Scientist: The target is a DUF4019 domain-containing protein from Gammaproteobacteria, possibly a single domain of it, and the binder is a nanobody.

Target sequence: MSHAKTWLQVVDAGNYSESWEKAAPFFQSQLSQANWDAALTKARSPLGALVSRIKLSSKAYSSLPGVDDGEYLIIQFQTDFKNKKNVTETLTLSKTEETWLPIGYFIR

Starting nanobody: QVQLQESGGGLVQPGGSLRLSCAASGRTISDAAGSWFRQAPGKEREFVAVAGQSGARTFYADSVQGRFTVSRDDAKNTVYLQMNSLKPEDTAVYYCAIRYNPLEVSGEYYWGQGTQVTVSA

Computed backbone of the complex, before any changes:
Amino acid sequence: MSHAKTWLQVVDAGNYSESWEKAAPFFQSQLSQANWDAALTKARSPLGALVSRIKLSSKAYSSLPGVDDGEYLIIQFQTDFKNKKNVTETLTLSKTEETWLPIGYFIR
Amino acid sequence: QVQLQESGGGLVQPGGSLRLSCAASGRTISDAAGSWFRQAPGKEREFVAVAGQSGARTFYADSVQGRFTVSRDDAKNTVYLQMNSLKPEDTAVYYCAIRYNPLEVSGEYYWGQGTQVTVSA
Repeated sequence: MSHAKTWLQVVDAGNYSESWEKAAPFFQSQLSQANWDAALTKARSPLGALVSRIKLSSKAYSSLPGVDDGEYLIIQFQTDFKNKKNVTETLTLSKTEETWLPIGYFIR
Repeated sequence: QVQLQESGGGLVQPGGSLRLSCAASGRTISDAAGSWFRQAPGKEREFVAVAGQSGARTFYADSVQGRFTVSRDDAKNTVYLQMNSLKPEDTAVYYCAIRYNPLEVSGEYYWGQGTQVTVSA
């Protein structure tokens, strides 16, 4: 999914405010741009630079808790950063107006 | 452990208005997303509106855009839904929902018990 890769490149570059701007309206309704920036700074800063990212799974859904019925993808990655290996990233996308936009992202 | 109590439902004629309230207790909701859902008889629960943390944008389902307004008063730990120009198809049980982990879309929701809204002549 090139949309997921493109958006993650914005995140990897540390452009967290831009990643919020490029997310779906539903995502933007969940938290402010400032709080997103702060949350990602806290989550990503200790990890250091991206070393590798491997897709583990991609699962399609027609519904998810707390959103309208639609087209959704949940993609999980196994990701190594300079300072931490075997991190799991979870990215959720919705199809809006023929494009896939993020509605959620978290790291475990 | 947040408890949610909806109020403000009732019977109203088409074109009328209602204001729903969702009072939260046990935990502040200022750092959470506050949402409204509804479930009509024989249908699955559907999203209506969300008011995220301060500074977030509001978002509405297409079916209510322009007629409903979601808001919140964090000092009162309460989320509101102003419903105008009500139609028979708005008839449903309306649920308040709170999510503290907005980064996890599949994260846990806390639900109220619901309040009935009936729109009929």

What is the site like?

Colleague: It combines helical residues such as Phe26, Gln30 and Trp36, strand residues including Ile74 and Ile103 to Phe106, and loops around Leu31 and Pro65. Numbering runs sequentially along each chain, without an antibody scheme. Every structure here, like every gain, loss or tie, is computed rather than measured.

Scientist: What happens with Gly52Asn in the binder's CDR2 and Tyr109Gln in CDR3?

Colleague: The starting nanobody has no reliable placement, so its contacts are unknown. The mutant underperforms in silico. It cannot be placed either, leaving no structural explanation.

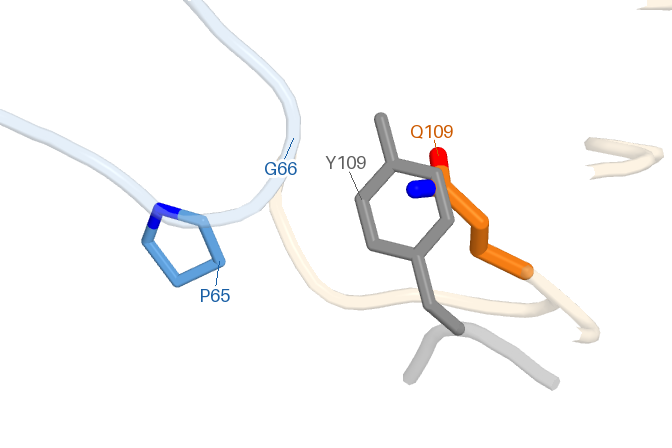
Tyr109Gln near target Pro65 and Gly66, with the old side chain gray, the new one orange and target residues blue. Dashes in these pictures mark polar contacts in a single prediction; the text counts only contacts that most of the models share.

Scientist: And Ser54Gly, in CDR2?

Colleague: Ser54 likewise has no assignable contacts. Predicted binding is improved, and this becomes the parent sequence, the base for further edits. The nanobody now adopts a defined pose, with the Gly54 backbone hydrogen-bonding to target Ser32. A smaller residue may let the loop approach more easily.

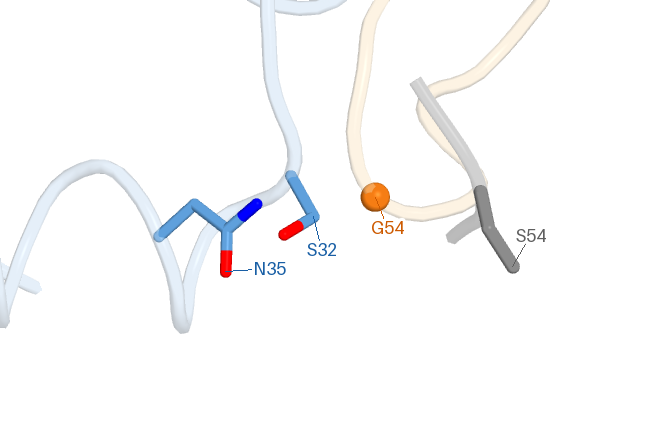
Ser54Gly beside target Ser32 and Asn35.

Scientist: What about Gly52Thr, nearby?

Colleague: Gly52 makes a backbone-to-backbone hydrogen bond with target Ser29. The mutant comes out far behind in the prediction and has no dependable pose. Such a close backbone approach probably leaves no room for a branched side chain.

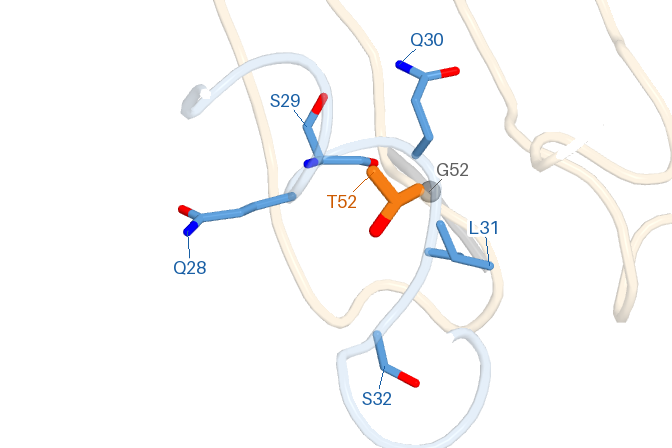
Gly52Thr laid onto the earlier design's pose, with target Gln28 through Ser32.

Scientist: How does Glu104Tyr fare in CDR3?

Colleague: Glu104 rests against target Phe106 and forms a salt bridge with target Arg108. Predicted binding is reduced. Tyrosine keeps the Phe106 contact but loses the bridge, while binder Phe47 leaves target Phe26 and Val67. Depriving Arg108 of an acidic partner may be part of the cost.

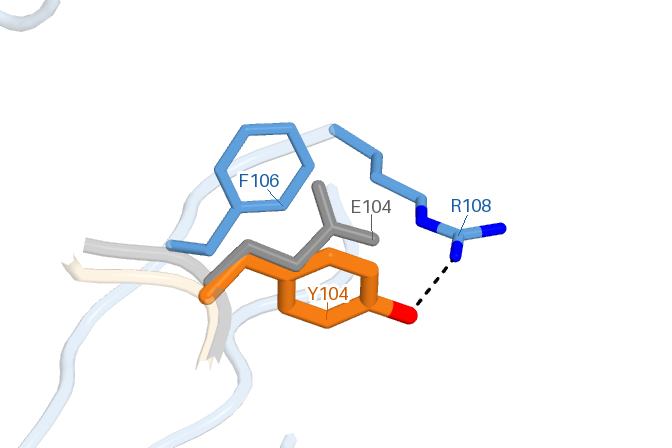
Glu104Tyr with target Phe106 and Arg108.

Scientist: And Leu103Ile, next door?

Colleague: Leu103 nestles among target Phe27, Leu31 and Trp36, its backbone hydrogen-bonded to that of target Tyr105. This mutant underperforms in silico. Isoleucine retains all but the Phe27 contact, suggesting that branching nearer the backbone fits this hydrophobic patch less well.

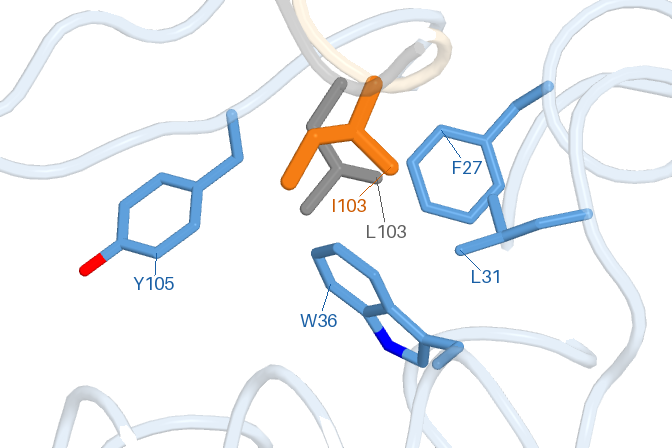
Leu103Ile among target Phe27, Leu31, Trp36 and Tyr105.

Scientist: What if Asn101Glu and Glu104Asn come together?

Colleague: In CDR3, Asn101 has no lasting contact, while Glu104 meets target Phe106 and Arg108. The pair comes out ahead in the prediction, and both edits enter the parent sequence. Glu101 takes over the salt bridge, and Asn104 still lies against Phe106. The charge may be better placed at 101, though neither edit can be credited alone.

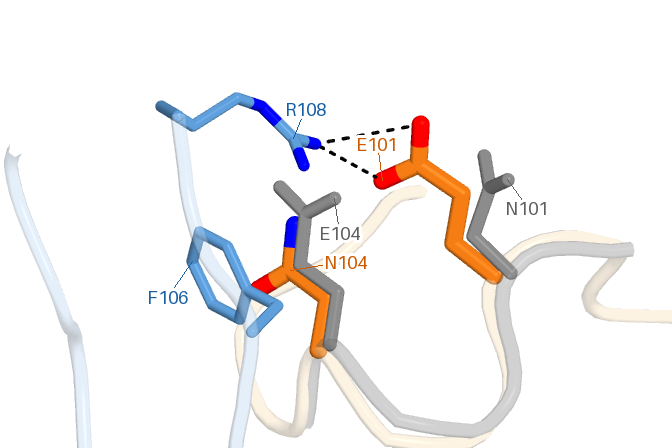
Asn101Glu and Glu104Asn with target Phe106 and Arg108.

Scientist: How about Val50Ala in CDR2, combined with Leu103Ile?

Colleague: Val50 grazes target Ser29 and Gln30. Leu103 now reaches target Gln30 and Gly104 as well as its earlier partners. Predicted binding is greatly reduced, and no trustworthy pose remains. Isoleucine is already unfavorable in the previous parent sequence, and shrinking Val50 may remove support beneath CDR2, but their shares are unclear.

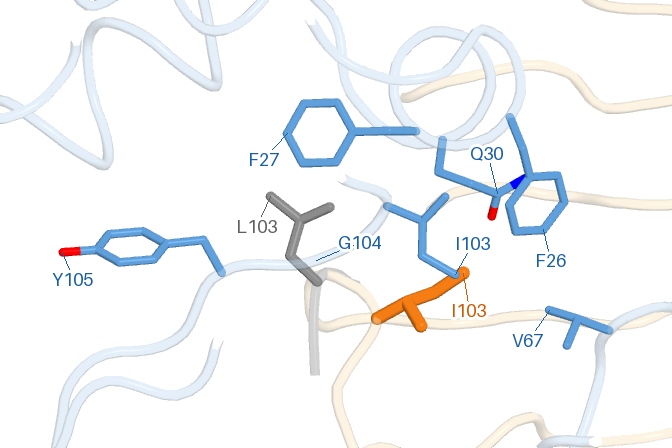
Leu103Ile with target residues including Phe27, Gln30, Gly104 and Tyr105.

Scientist: What does Pro102Phe do?

Colleague: Pro102, in CDR3, sits against target Gln30. The mutant falls behind in the prediction. Phenylalanine reaches both Gln30 and Leu31, but binder Phe59 loses target Ser29, and binder Leu103 loses target Gly104. Proline's rigid ring may hold the loop in a shape that serves the wider interface.

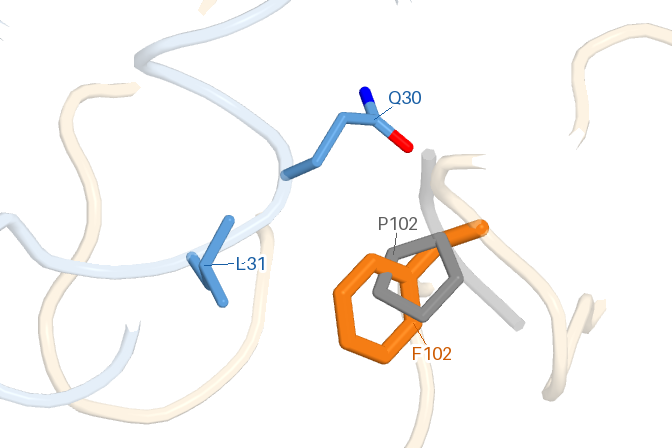
Pro102Phe beside target Gln30 and Leu31.

Scientist: And Leu103Phe?

Colleague: The leucine contacts target Phe27, Gln30, Leu31, Trp36 and Gly104. With phenylalanine, predicted binding is reduced. The backbone bond to target Tyr105 survives, but the ring lies only against target Trp36 and Phe106. Shape seems to matter here beyond hydrophobicity.

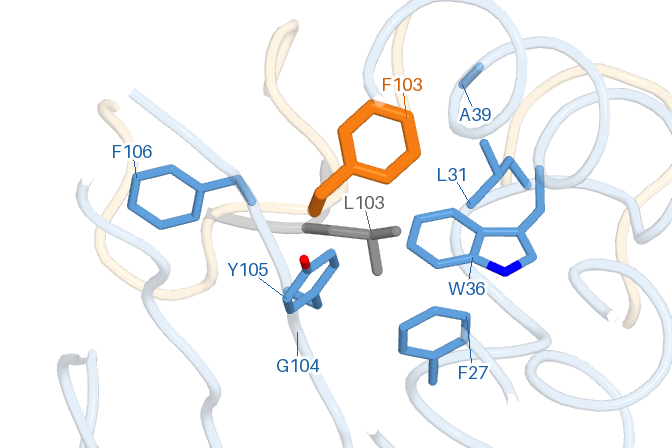
Leu103Phe with target residues including Phe27, Leu31, Trp36 and Phe106.

Scientist: Back in CDR2, what about Gly54Ala?

Colleague: Gly54 has its backbone hydrogen bond to target Ser32. Predicted binding is essentially unchanged, and the parent sequence keeps glycine. Alanine only brushes target Ser32 and Asn35. Binder Gln53 loses its backbone bond to Ser32 and binder Phe59 leaves target Ser29, while binder Arg57 gains packing and a backbone bond with target Gln28. These shifts plausibly cancel.

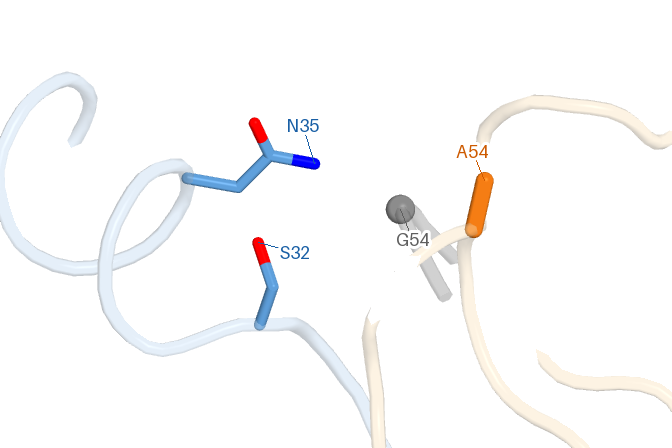
Gly54Ala beside target Ser32 and Asn35.

Scientist: What comes of Phe59Asn with Asn104Asp?

Colleague: Phe59, in CDR2, covers target Pro25, Phe26 and Ser29, and Asn104 touches target Phe106. The mutant underperforms severely in silico. Asp104 keeps that contact and adds a salt bridge to target Arg108, but Asn59 merely skims Ser29. Lost aromatic packing is the likelier cause, although the edits are not separated.

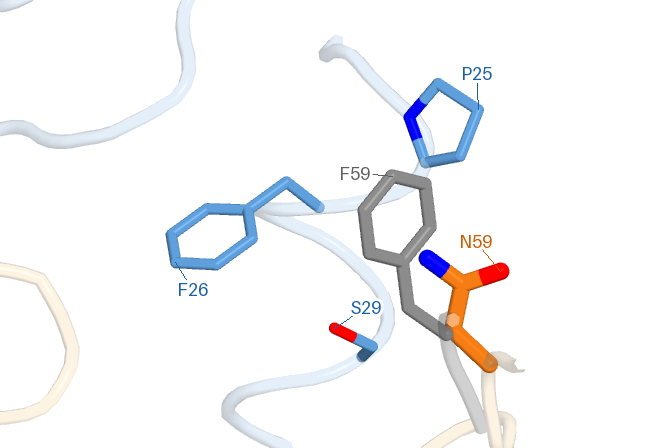
Phe59Asn with target Pro25, Phe26 and Ser29.

Scientist: And Ser106Leu, in the binder's CDR3?

Colleague: The serine makes only glancing contact with target Leu64 and Ile74. This mutant outperforms the parent sequence in silico and replaces it. Leucine settles against Ile74, probably because a longer, nonpolar side chain can bury hydrophobic surface that serine hardly reaches.

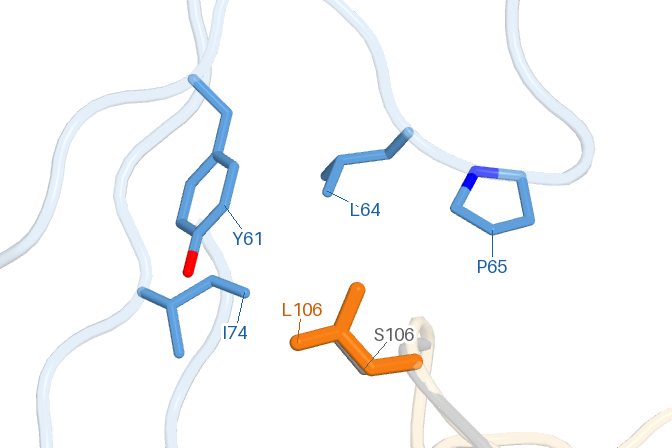
Ser106Leu among target Tyr61, Leu64, Pro65 and Ile74.

Scientist: How do Ala33Ser in CDR1 and Gln53Pro in CDR2 do together?

Colleague: Ala33 lightly touches target Gln30. Gln53 makes backbone hydrogen bonds with target Gln30 and Ser32, lies against Leu31 and hydrogen-bonds to Asn35. Predicted binding is reduced. Ser33 stays marginal, and Pro53 only grazes glutamine's former partners. Binder Phe59 loses target Ser29, though binder Phe47 gains target Val67 and binder Arg57 gains a backbone bond to target Gln28. Proline lacks a backbone amide hydrogen to donate, making it the main suspect, but serine may contribute.

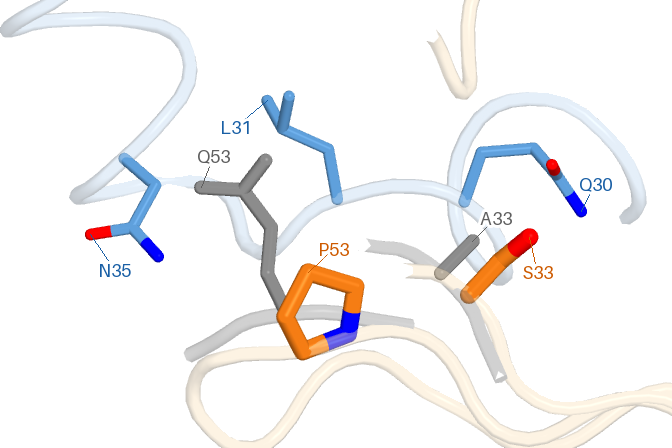
Gln53Pro and Ala33Ser with target Gln30, Leu31 and Asn35.

Scientist: What about Ala56Gly?

Colleague: This CDR2 alanine tucks against target Ser29 and Leu31. The mutant comes out behind in the prediction. Glycine has only faint contact with target Leu31 and Ser32, so the methyl group likely supplies useful packing or steadies the loop.

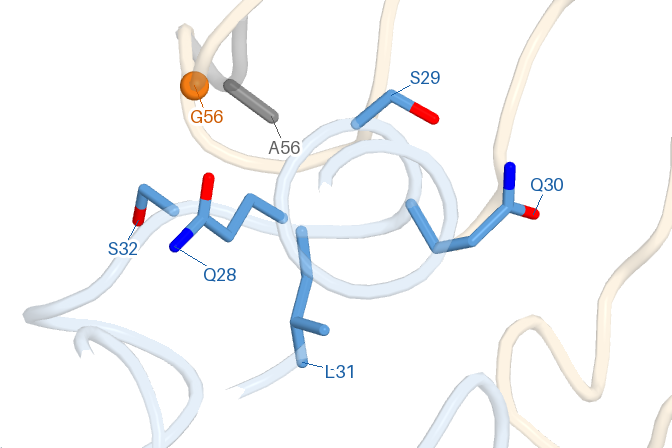
Ala56Gly beside target Gln28 through Ser32.

Scientist: And Gly107Ser?

Colleague: Gly107, in CDR3, has no persistent target contact. The prediction is about level, so glycine stays. Serine finds no partner either, and binder Arg99 loses its hydrogen bond to target Gln30 without evident cost. The position probably lies outside the contact surface.

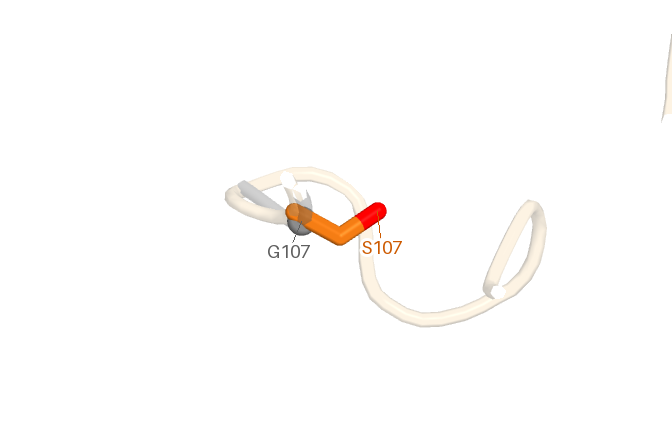
Gly107Ser, with no target residue close enough to be drawn.

Scientist: What happens when Ala56Gly accompanies Tyr109Phe?

Colleague: Ala56 meets target Ser29 and Leu31, while Tyr109 in CDR3 leans on target Pro65. The combination underperforms in silico. Phe109 contacts target Pro65 and Gly66, but Gly56 only skims target Gln28, Leu31 and Ser32. Since Ala56Gly is unfavorable alone, it could account for the result, leaving the effect of Tyr109Phe uncertain.

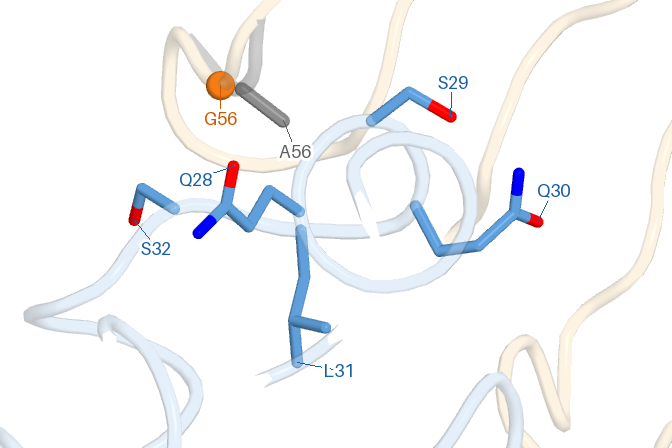
Ala56Gly with target Gln28, Ser29, Gln30, Leu31 and Ser32.

Scientist: Which design is best overall?

Colleague: The one carrying Ser54Gly, Asn101Glu, Glu104Asn and Ser106Leu. Its predicted binding is greatly improved over the start, with moderate confidence in the modelled interface.

Final nanobody: QVQLQESGGGLVQPGGSLRLSCAASGRTISDAAGSWFRQAPGKEREFVAVAGQGGARTFYADSVQGRFTVSRDDAKNTVYLQMNSLKPEDTAVYYCAIRYEPLNVLGEYYWGQGTQVTVSA

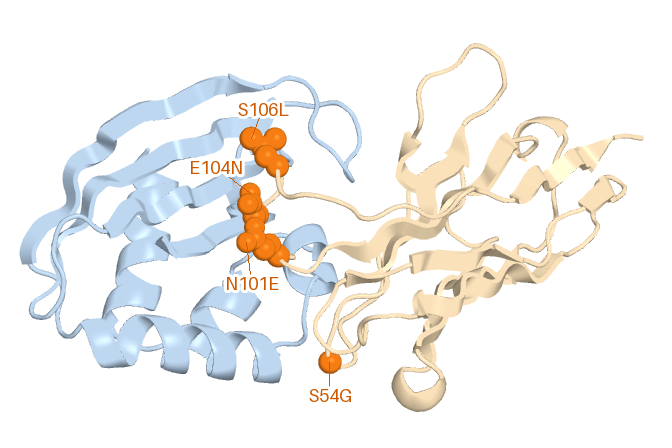
The whole final complex, with the target pale blue, the binder pale orange and side chains that differ from the start as orange spheres.

Scientist: So what does this target want from a binder?

Colleague: The predictions favor a CDR2 whose backbone hydrogen-bonds closely along target Ser29 to Ser32. In the binder, that means glycine at 52, glutamine at 53, glycine or alanine at 54 and alanine at 56, and probably an aromatic ring at 59 over target Pro25 and Phe26.

In CDR3, they favor an acid at 101 facing target Arg108, together with asparagine at 104, plus proline at 102. Leucine suits both 103, against target Phe27, Leu31 and Trp36, and 106, against target Ile74.

They disfavor added bulk at binder position 52, glycine at 56, phenylalanine at 102, isoleucine or phenylalanine at 103, and tyrosine at 104. Alanine at 50, proline at 53 and asparagine at 59 also look risky, though that evidence comes only from paired edits.